Stepwise mutation of a nanobody against a Pseudonocardia STAS domain-containing protein

The target was a STAS domain-containing protein from Pseudonocardia, or possibly a single domain of it.

Target sequence: MDDRDAKVVALPSLREYPGGTPLELRAVRPVPWLALLLMAGEIDLTNCFEMGSWVESHAADRVVVDLTCVELLAACGARRLAEAQETFRRRGSEMRVVVSGDPLQEQLLRVVGSFDLHGSVASACRER

Starting nanobody, numbered sequentially along the chain: EVQLVESGGGLVQAGGSLRLSCVASGITLDGNVLAWYRQPPGNERDWVATIFGDLLLYADSVKGRFTVSRDNAKNTLYLQMNSLEPEDTATYYCWDIVEDIWGQGTLVTVSS

Co-folded model of the target and the binder:
Amino acid sequence: MDDRDAKVVALPSLREYPGGTPLELRAVRPVPWLALLLMAGEIDLTNCFEMGSWVESHAADRVVVDLTCVELLAACGARRLAEAQETFRRRGSEMRVVVSGDPLQEQLLRVVGSFDLHGSVASACRER
Amino acid sequence: EVQLVESGGGLVQAGGSLRLSCVASGITLDGNVLAWYRQPPGNERDWVATIFGDLLLYADSVKGRFTVSRDNAKNTLYLQMNSLEPEDTATYYCWDIVEDIWGQGTLVTVSS
């Protein structure tokens, strides 16, 4: 088990969403000032709006979006995350993103926005 | 069924130390997100410390005095409390953040 899987909260069970694309979303608050948003499965046109709205619904000084179990991130999902990051910035919050190690995912995120990318949840949560 | 049971609370003089234990059943603590909270008399629950894999996080009010740790073989979460102050008087709870399960609490009273 690599460090990403061993260091993350017990991964959410994958479940199918209406429309056949399996995406699981789970939020935990390891500490009161941090929301950890866990995602597993595929993010595409069928669910990217719901995913983005869900992300924006969380309030914390720091929001960490964990993409380590996201098997597919379509451009629409990355754009929704960029919009969420801007929303948090306006609220005085910061957003950090944990990448899966997939070079295509990381490249897409770098093209779409100025995300604070981390290789592990521990890195993204360290230092408050 | 997941259950958390705290122990180790009691009466202690200011400057003293106590170690609290939280024994889990029905869940493996390894890789989990676990926290200590405390509720001072007549107040809301306040966050104390969180252990999340190798990451240890502490409230500013306890940093340097309290240490959270985990013993996976005993399935037990610990809170070592040193240099106790009267303001640390509270009922201490452990919390499994992922399963959203709280223990019943253990009372710590710090006399001046």
């Amino acid at each position: 088990m690599d460090d990403r899987d061993a260091k993350v909260v017990a991964l959410p069970s994958l479940r199918e969403y209406p429309g056949g694309t399996p995406l699981e979303l789970r939020a935990v608050r390891p500490v009161p000032w941090l929301a950890l948003l866990l995602m597993a499965g595929e993010i595409d046109l069928t669910n990217c709006f719901e995913m983005g709205s869900w992300v924006e619904s969380h309030a914390a000084d720091r929001v960490v979006v964990d993409l380590t179990c996201v098997e597919l991130l379509a451009a629409c999902g990355a754009r929704r995350l960029a919009e969420a990051q801007e929303t948090f910035r306006r609220r005085g919050s910061e957003m950090r993103v944990v990448v899966s190690g997939d070079p295509l995912q990381e490249q897409l995120l770098r093209v779409v926005g100025s995300f604070d990318l981390h290789g592990s949840v521990a890195s993204a949560c360290r230092e408050r | 069924e997941v259950q958390l049971v705290e122990s180790g609370g009691g009466l202690v003089q200011a400057g003293g130390s106590l170690r609290l234990s939280c024994v889990a059943s029905g869940i493996t603590l390894d890789g989990n997100v676990l926290a200590w909270y405390r509720q001072p008399p007549g107040n809301e629950r306040d966050w104390v410390a969180t252990i999340f894999g190798d990451l240890l996080l502490y409230a500013d009010s306890v940093k340097g005095r309290f240490t959270v740790s985990r013993d996976n073989a005993k399935n037990t979460l610990y809170l070592q409390m040193n240099s106790l102050e009267p303001e640390d008087t509270a009922t201490y709870y452990c919390w499994d953040i992922v399963e959203d399960i709280w223990g019943q609490g253990t009372l710590v009273t710090v006399s001046s």

All structures here were computed, and every statement about binding is a prediction drawn from a modeled interface, with nothing measured.

The first step, D100N in the nanobody's CDR3, was predicted to be tolerated. It removed a negative charge while keeping nearly the same side-chain shape. The model could not place the nanobody reliably on the target with either Asp100 or Asn100, so there were no contacts to compare. The starting design remained the incumbent, the best design so far and the one on which the next mutation was made.

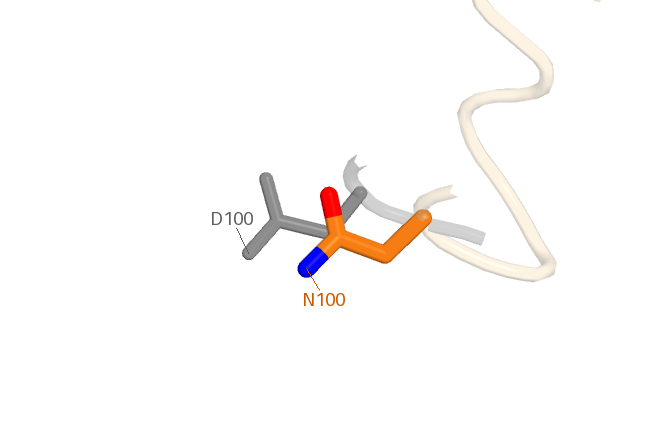
D100N, with no target residue near enough to draw; in the close-ups the old side chain is gray, the new one orange and target residues blue. Throughout, dashed lines are the polar contacts of just the one model drawn; the text counts only contacts that most of the models share.

F52D, in CDR2, was predicted to be damaging. It replaced a large nonpolar ring with a short, charged side chain that is costly to bury. Neither version had a dependable placement, so the decline could not be traced to any particular contact, and the mutation was dropped.

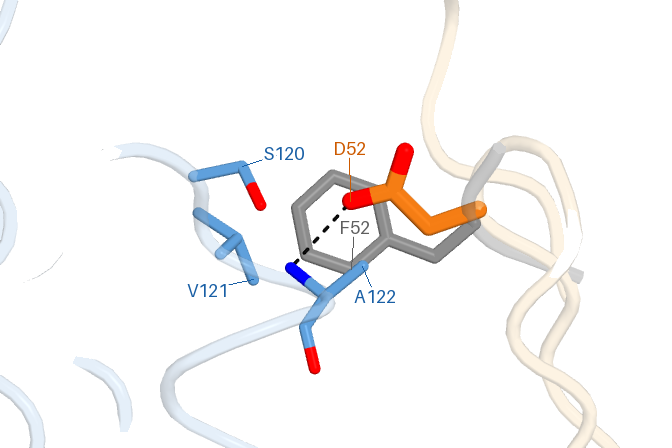
F52D, with the old binder laid onto the new pose and target residues Ser120, Val121 and Ala122 drawn.

At the same position, F52Y was also predicted to be damaging. Tyrosine kept the ring and added only a hydroxyl, which hinted that aromatic character alone was not enough here. The binding mode was still uncertain, however, and Phe52 stayed.

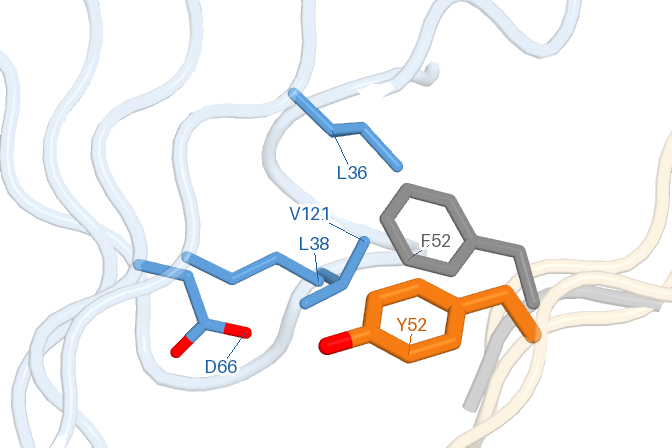
F52Y, with the old binder laid onto the new pose and target residues Leu36, Leu38, Asp66 and Val121 drawn.

The prediction for T50M, also in CDR2, was that it would be damaging. A short, branched side chain able to form hydrogen bonds gave way to a longer, flexible one with no hydroxyl. Without a settled pose on either side, there was no telling which difference mattered. Thr50 was retained.

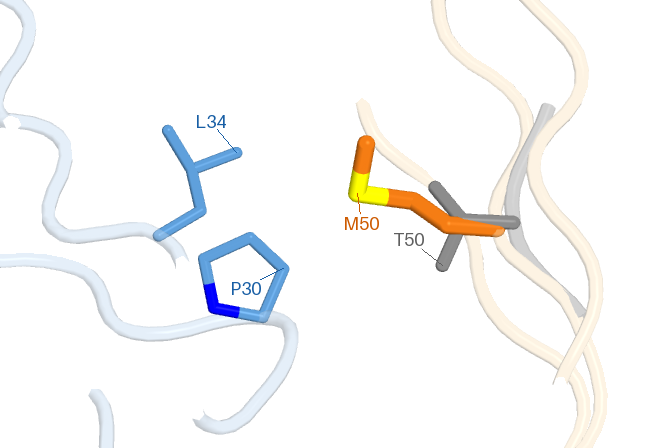
T50M, with the old binder laid onto the new pose and target residues Pro30 and Leu34 drawn.

The next step combined F52H+L57V and was predicted to be damaging. It made the ring at position 52 smaller and more polar and shortened a second CDR2 side chain. The complex remained ill-defined and the effects of the mutations could not be separated, so the starting design was still the incumbent.

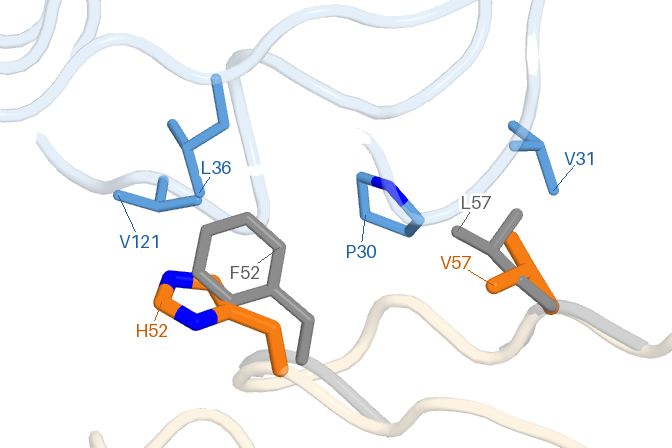
F52H+L57V, with the old binder laid onto the new pose and target residues Pro30, Val31, Leu36 and Val121 drawn.

I97V, in CDR3, was predicted to be strongly advantageous. With a single methyl group removed, the nanobody took up a well-defined position on the target for the first time. Val97 itself only grazed the target's Val28, Arg29 and Pro30, where a strand runs into a loop, and such light contact did not explain so large a gain. Perhaps the smaller side chain let the surrounding surfaces settle together.

Much of the packing came from CDR2. The nanobody's Phe52 lay against the target's Val8, Val9, Leu36 and Val121. Beside it, Leu55 rested on the target's Ala122, Cys125 and Arg126, and Leu57 on the target's Val31 and Glu127. The I97V design became the incumbent.

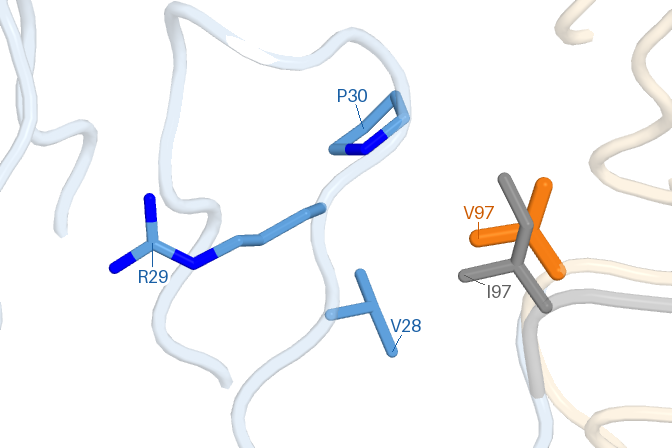
I97V, with target residues Val28, Arg29 and Pro30.

Tried again on this new background, F52Y was predicted to be severely damaging. Phe52 had sat among the target's Val8, Val9, Leu36 and Val121, and with tyrosine the defined pose was lost. None of those aliphatic side chains can accept or donate a hydrogen bond, so the likely trouble was a hydroxyl with no partner or no room. A preference for a wholly nonpolar residue would also fit the earlier results with aspartate and histidine. Phe52 was kept.

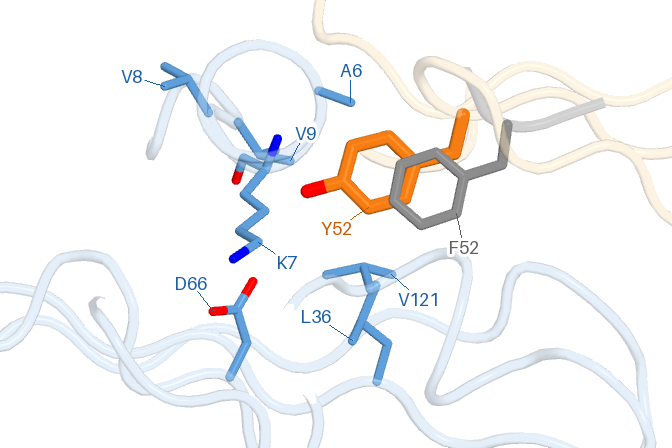
F52Y, with target residues including Val8, Val9, Leu36, Asp66 and Val121.

N32Y, in CDR1, was predicted to be tolerated, with no real change from the incumbent. Asn32 had only brushed the target's Val8, and Tyr32 made no consistent contact at all. The position seemed to lie at the margin of the interface, where a larger ring found nothing to pack against. The mutation was not carried forward.

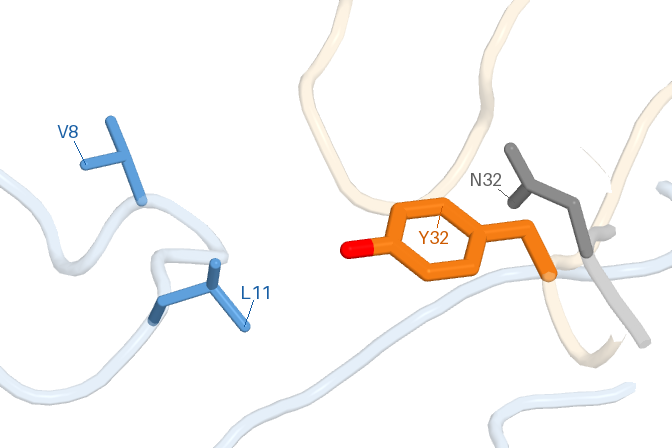
N32Y, with target residues Val8 and Leu11.

Together, D30E+V98T were predicted to be damaging. Position 30, in CDR1, made no lasting contact with the target as either aspartate or glutamate. In CDR3, Val98 had packed against the target's Val9 and Ala10 and formed a backbone hydrogen bond to its Arg26. Thr98, similar in shape but with a hydroxyl in place of a methyl, kept the hydrogen bond and lost the packing.

Elsewhere, the nanobody's Val33 came off the target's Val9, Phe52 off Val8, and Leu57 off Glu127. This general loosening could account for the decline, although it could not be assigned to either mutation alone. The incumbent stood.

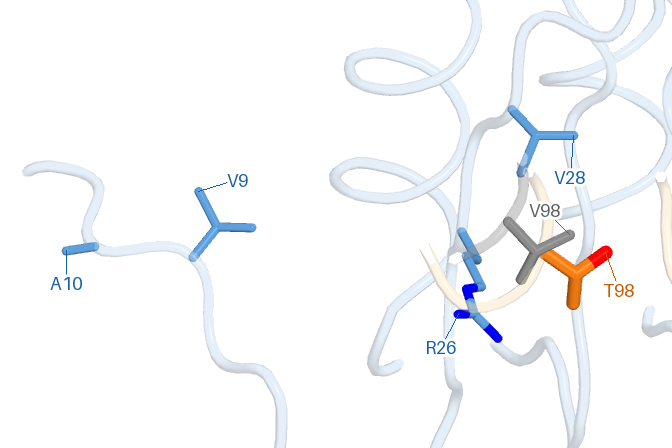
V98T, with target residues Val9, Ala10, Arg26 and Val28.

F52S came out as severely damaging in the prediction. Serine is small and polar, and could hardly cover the surface of the target's Val8, Val9, Leu36 and Val121 as the phenyl ring had. The nanobody no longer found a reliable pose. Every replacement tried at position 52 had been more polar than phenylalanine and had fared worse, which suggested that Phe52 served as a hydrophobic anchor. It was left in place.

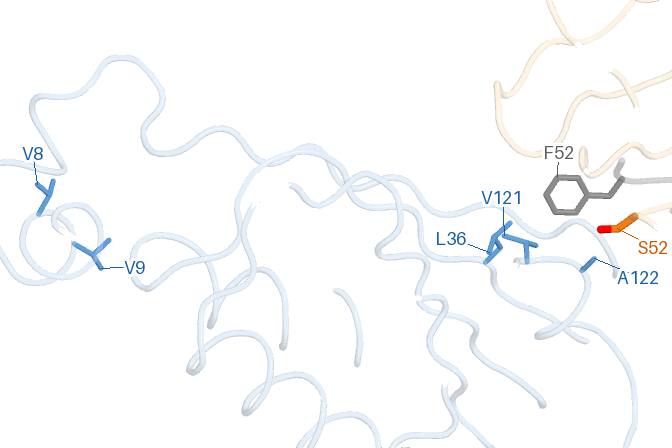
F52S, with target residues Val8, Val9, Leu36, Val121 and Ala122.

The pair G31N+E99P was predicted to be severely damaging. Gly31, in CDR1, had been only lightly in touch with the target's Val8 and Val9, and Glu99, in CDR3, had no stable contact, yet the mutant could not be placed with any certainty. Those sparse contacts did not explain the result. Losing a glycine and gaining a proline can both restrict a loop's backbone, and the proline directly followed the hydrogen-bonding residue 98, so a change in loop shape was plausible. Which mutation was responsible remained open, and both were discarded.

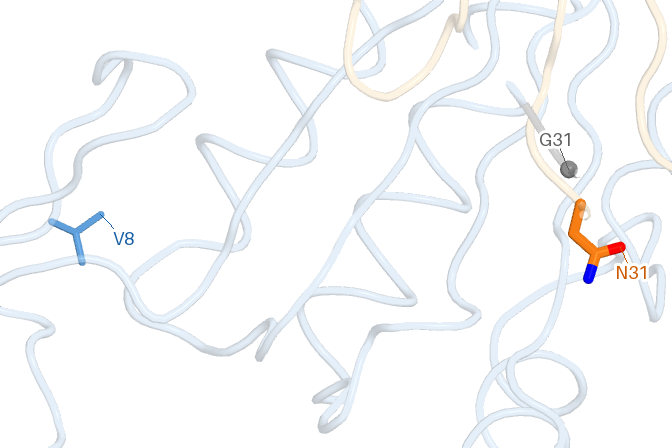
G31N, with target residue Val8.

Back in CDR2, L55F was predicted to be severely damaging. Leu55 had fitted against Ala122 and Cys125 on a target helix and against Arg126 just beyond it. With phenylalanine, the complex lost its defined arrangement. Both residues are hydrophobic, so the difficulty was probably shape: a broad, rigid ring may not have fitted where the branched leucine did. Leu55 was retained.

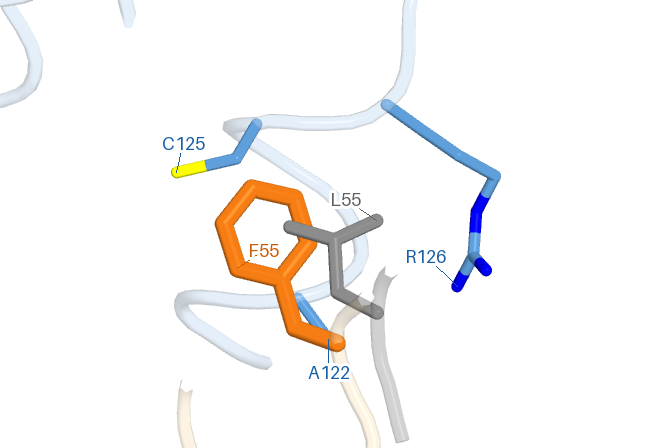
L55F, with target residues Ala122, Cys125 and Arg126.

The same substitution two residues along, L57F, was predicted to be strongly advantageous. Leu57 had packed on the target's Val31 and Glu127. Phe57 kept those contacts and also reached the target's Trp33, spanning the gap between the loop that carries that tryptophan and the segment near the C terminus. The larger surface and the aromatic partner probably accounted for the gain, which came even though the nanobody's Val33 lost its packing on the target's Val9. The design carrying I97V+L57F became the incumbent.

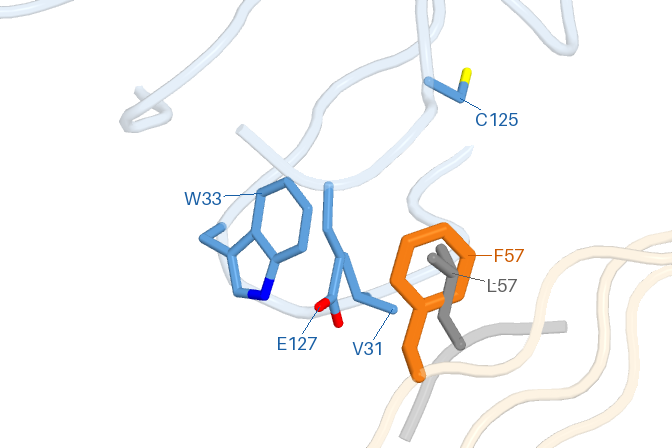
L57F, with target residues Val31, Trp33, Cys125 and Glu127.

For L55S, the predicted effect was severely damaging. Where leucine had packed on the target's Ala122, Cys125 and Arg126, serine made only glancing contact with Ala122 and Arg126 and none with Cys125, and the nanobody shifted on the target. Taken with L55F, this suggested a site that needed enough nonpolar bulk to cover the end of the helix but could not take an aromatic ring. The incumbent kept Leu55.

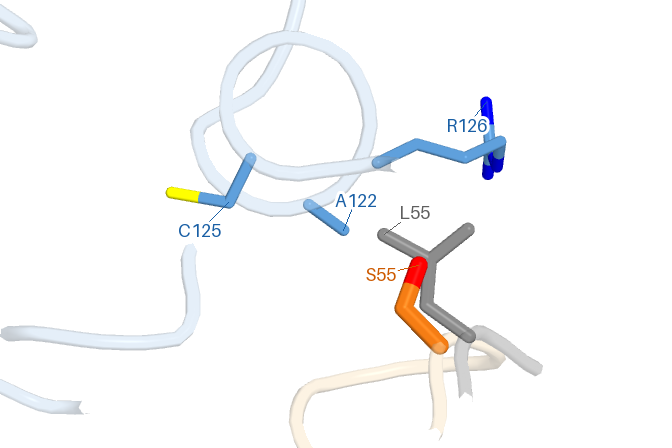
L55S, with target residues Ala122, Cys125 and Arg126.

In the following step, V33I+V98T was predicted to be advantageous. In CDR1, Ile33 packed on the target's Pro30 as Val33 had, now with an extra carbon to offer the proline ring. In CDR3, Val98 had been packing on the target's Val8 in this incumbent, whereas Thr98 gave up that contact and formed a backbone hydrogen bond to the target's Arg26. The pose shifted as well.

Valine had made the same hydrogen bond in an earlier incumbent, so the bond did not require threonine and more likely reflected how the loop was seated. V98T had also been part of a pair predicted to be damaging, with a different partner and on a different background. Neither mutation was tried alone, so the credit belonged to the combination, and both were carried into the new incumbent.

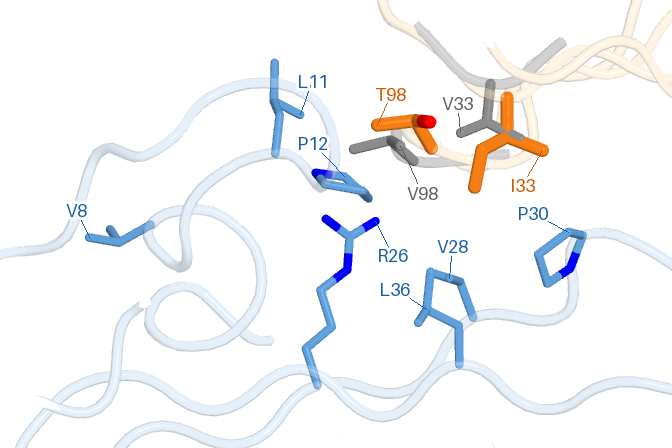
V33I+V98T, with target residues including Val8, Arg26, Val28, Pro30 and Leu36.

F57V was predicted to be severely damaging. Val57 still packed on the target's Val31 but no longer reached Trp33 or Glu127. Its CDR2 neighbors lost ground too, with Phe52 leaving the target's Leu36 and Leu55 leaving Ala122. The large side chain at position 57 therefore seemed to help seat the whole loop, a reading consistent with phenylalanine having outperformed both leucine and valine. Phe57 stayed.

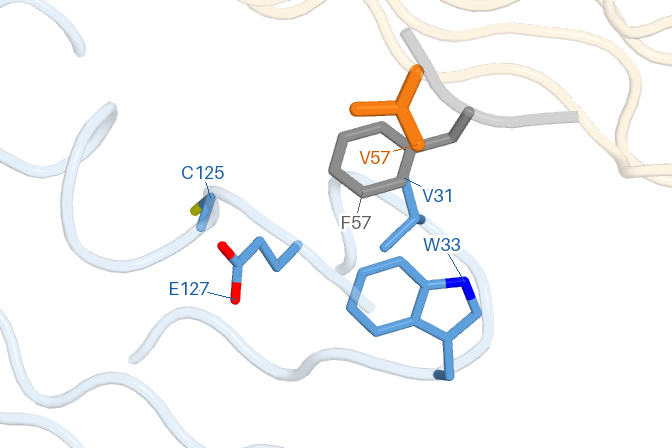
F57V, with target residues Val31, Trp33, Cys125 and Glu127.

G31K was predicted to be tolerated, leaving the design about level with the incumbent. Gly31 had no persistent target contact in this pose, and Lys31 merely skimmed the target's Val8, while the nanobody's Ile33 gained packing on the target's Val9. The long, charged side chain could presumably remain in solvent. Glycine thus appeared dispensable on this background, so its loss alone was an uncertain explanation for the earlier G31N+E99P result. The incumbent was unchanged.

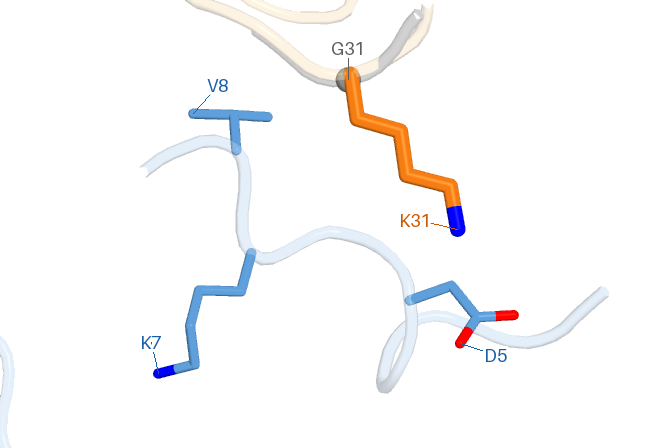
G31K, with the old binder laid onto the new pose and target residues Asp5, Lys7 and Val8 drawn.

The best design overall carried V33I+L57F+I97V+V98T. It was predicted to bind far better than the starting nanobody, and its interface was modeled with confidence.

Final nanobody: EVQLVESGGGLVQAGGSLRLSCVASGITLDGNILAWYRQPPGNERDWVATIFGDLLFYADSVKGRFTVSRDNAKNTLYLQMNSLEPEDTATYYCWDVTEDIWGQGTLVTVSS

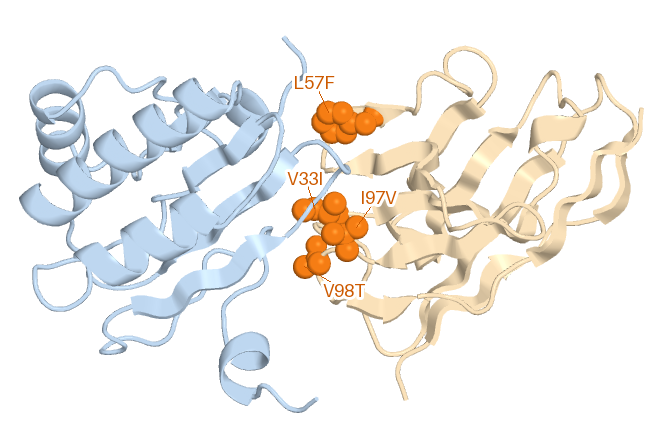
The whole final complex, with the target in pale blue, the binder in pale orange and the side chains that differ from the start as orange spheres.

For this target, the predictions favored a largely hydrophobic interface carried by CDR2. They called for phenylalanine at nanobody position 52, which in the final model packed on the target's Pro30, Leu36, Val121 and Cys125. Position 55 was best served by a medium-sized aliphatic residue, leucine, against the target's Ala122, Cys125 and Arg126. Position 57 preferred an aromatic ring long enough to reach from the target's Val31 to its Trp33 and Glu127.

Around that core, the nanobody clasped the target's loop from Pro30 to Pro32. Ile33 packed on Pro30, framework Trp47 lay on Val31 and Pro32, and Thr50 packed on Val31 while hydrogen bonding to the backbone of Pro30, a bond that a methionine side chain would be poorly suited to make. In CDR3, the predictions favored valine over isoleucine at position 97 and a loop seated so that residue 98 made its backbone hydrogen bond to the target's Arg26. Ile33 and Thr98 were supported only as a pair.

The changes to avoid, by these predictions, were a more polar residue at position 52, even tyrosine; an aromatic or small polar residue at 55; a short side chain at 57; methionine at 50; and the combinations D30E+V98T and G31N+E99P. The single mutations tried at nanobody positions 31, 32 and 100 brought little predicted gain or loss.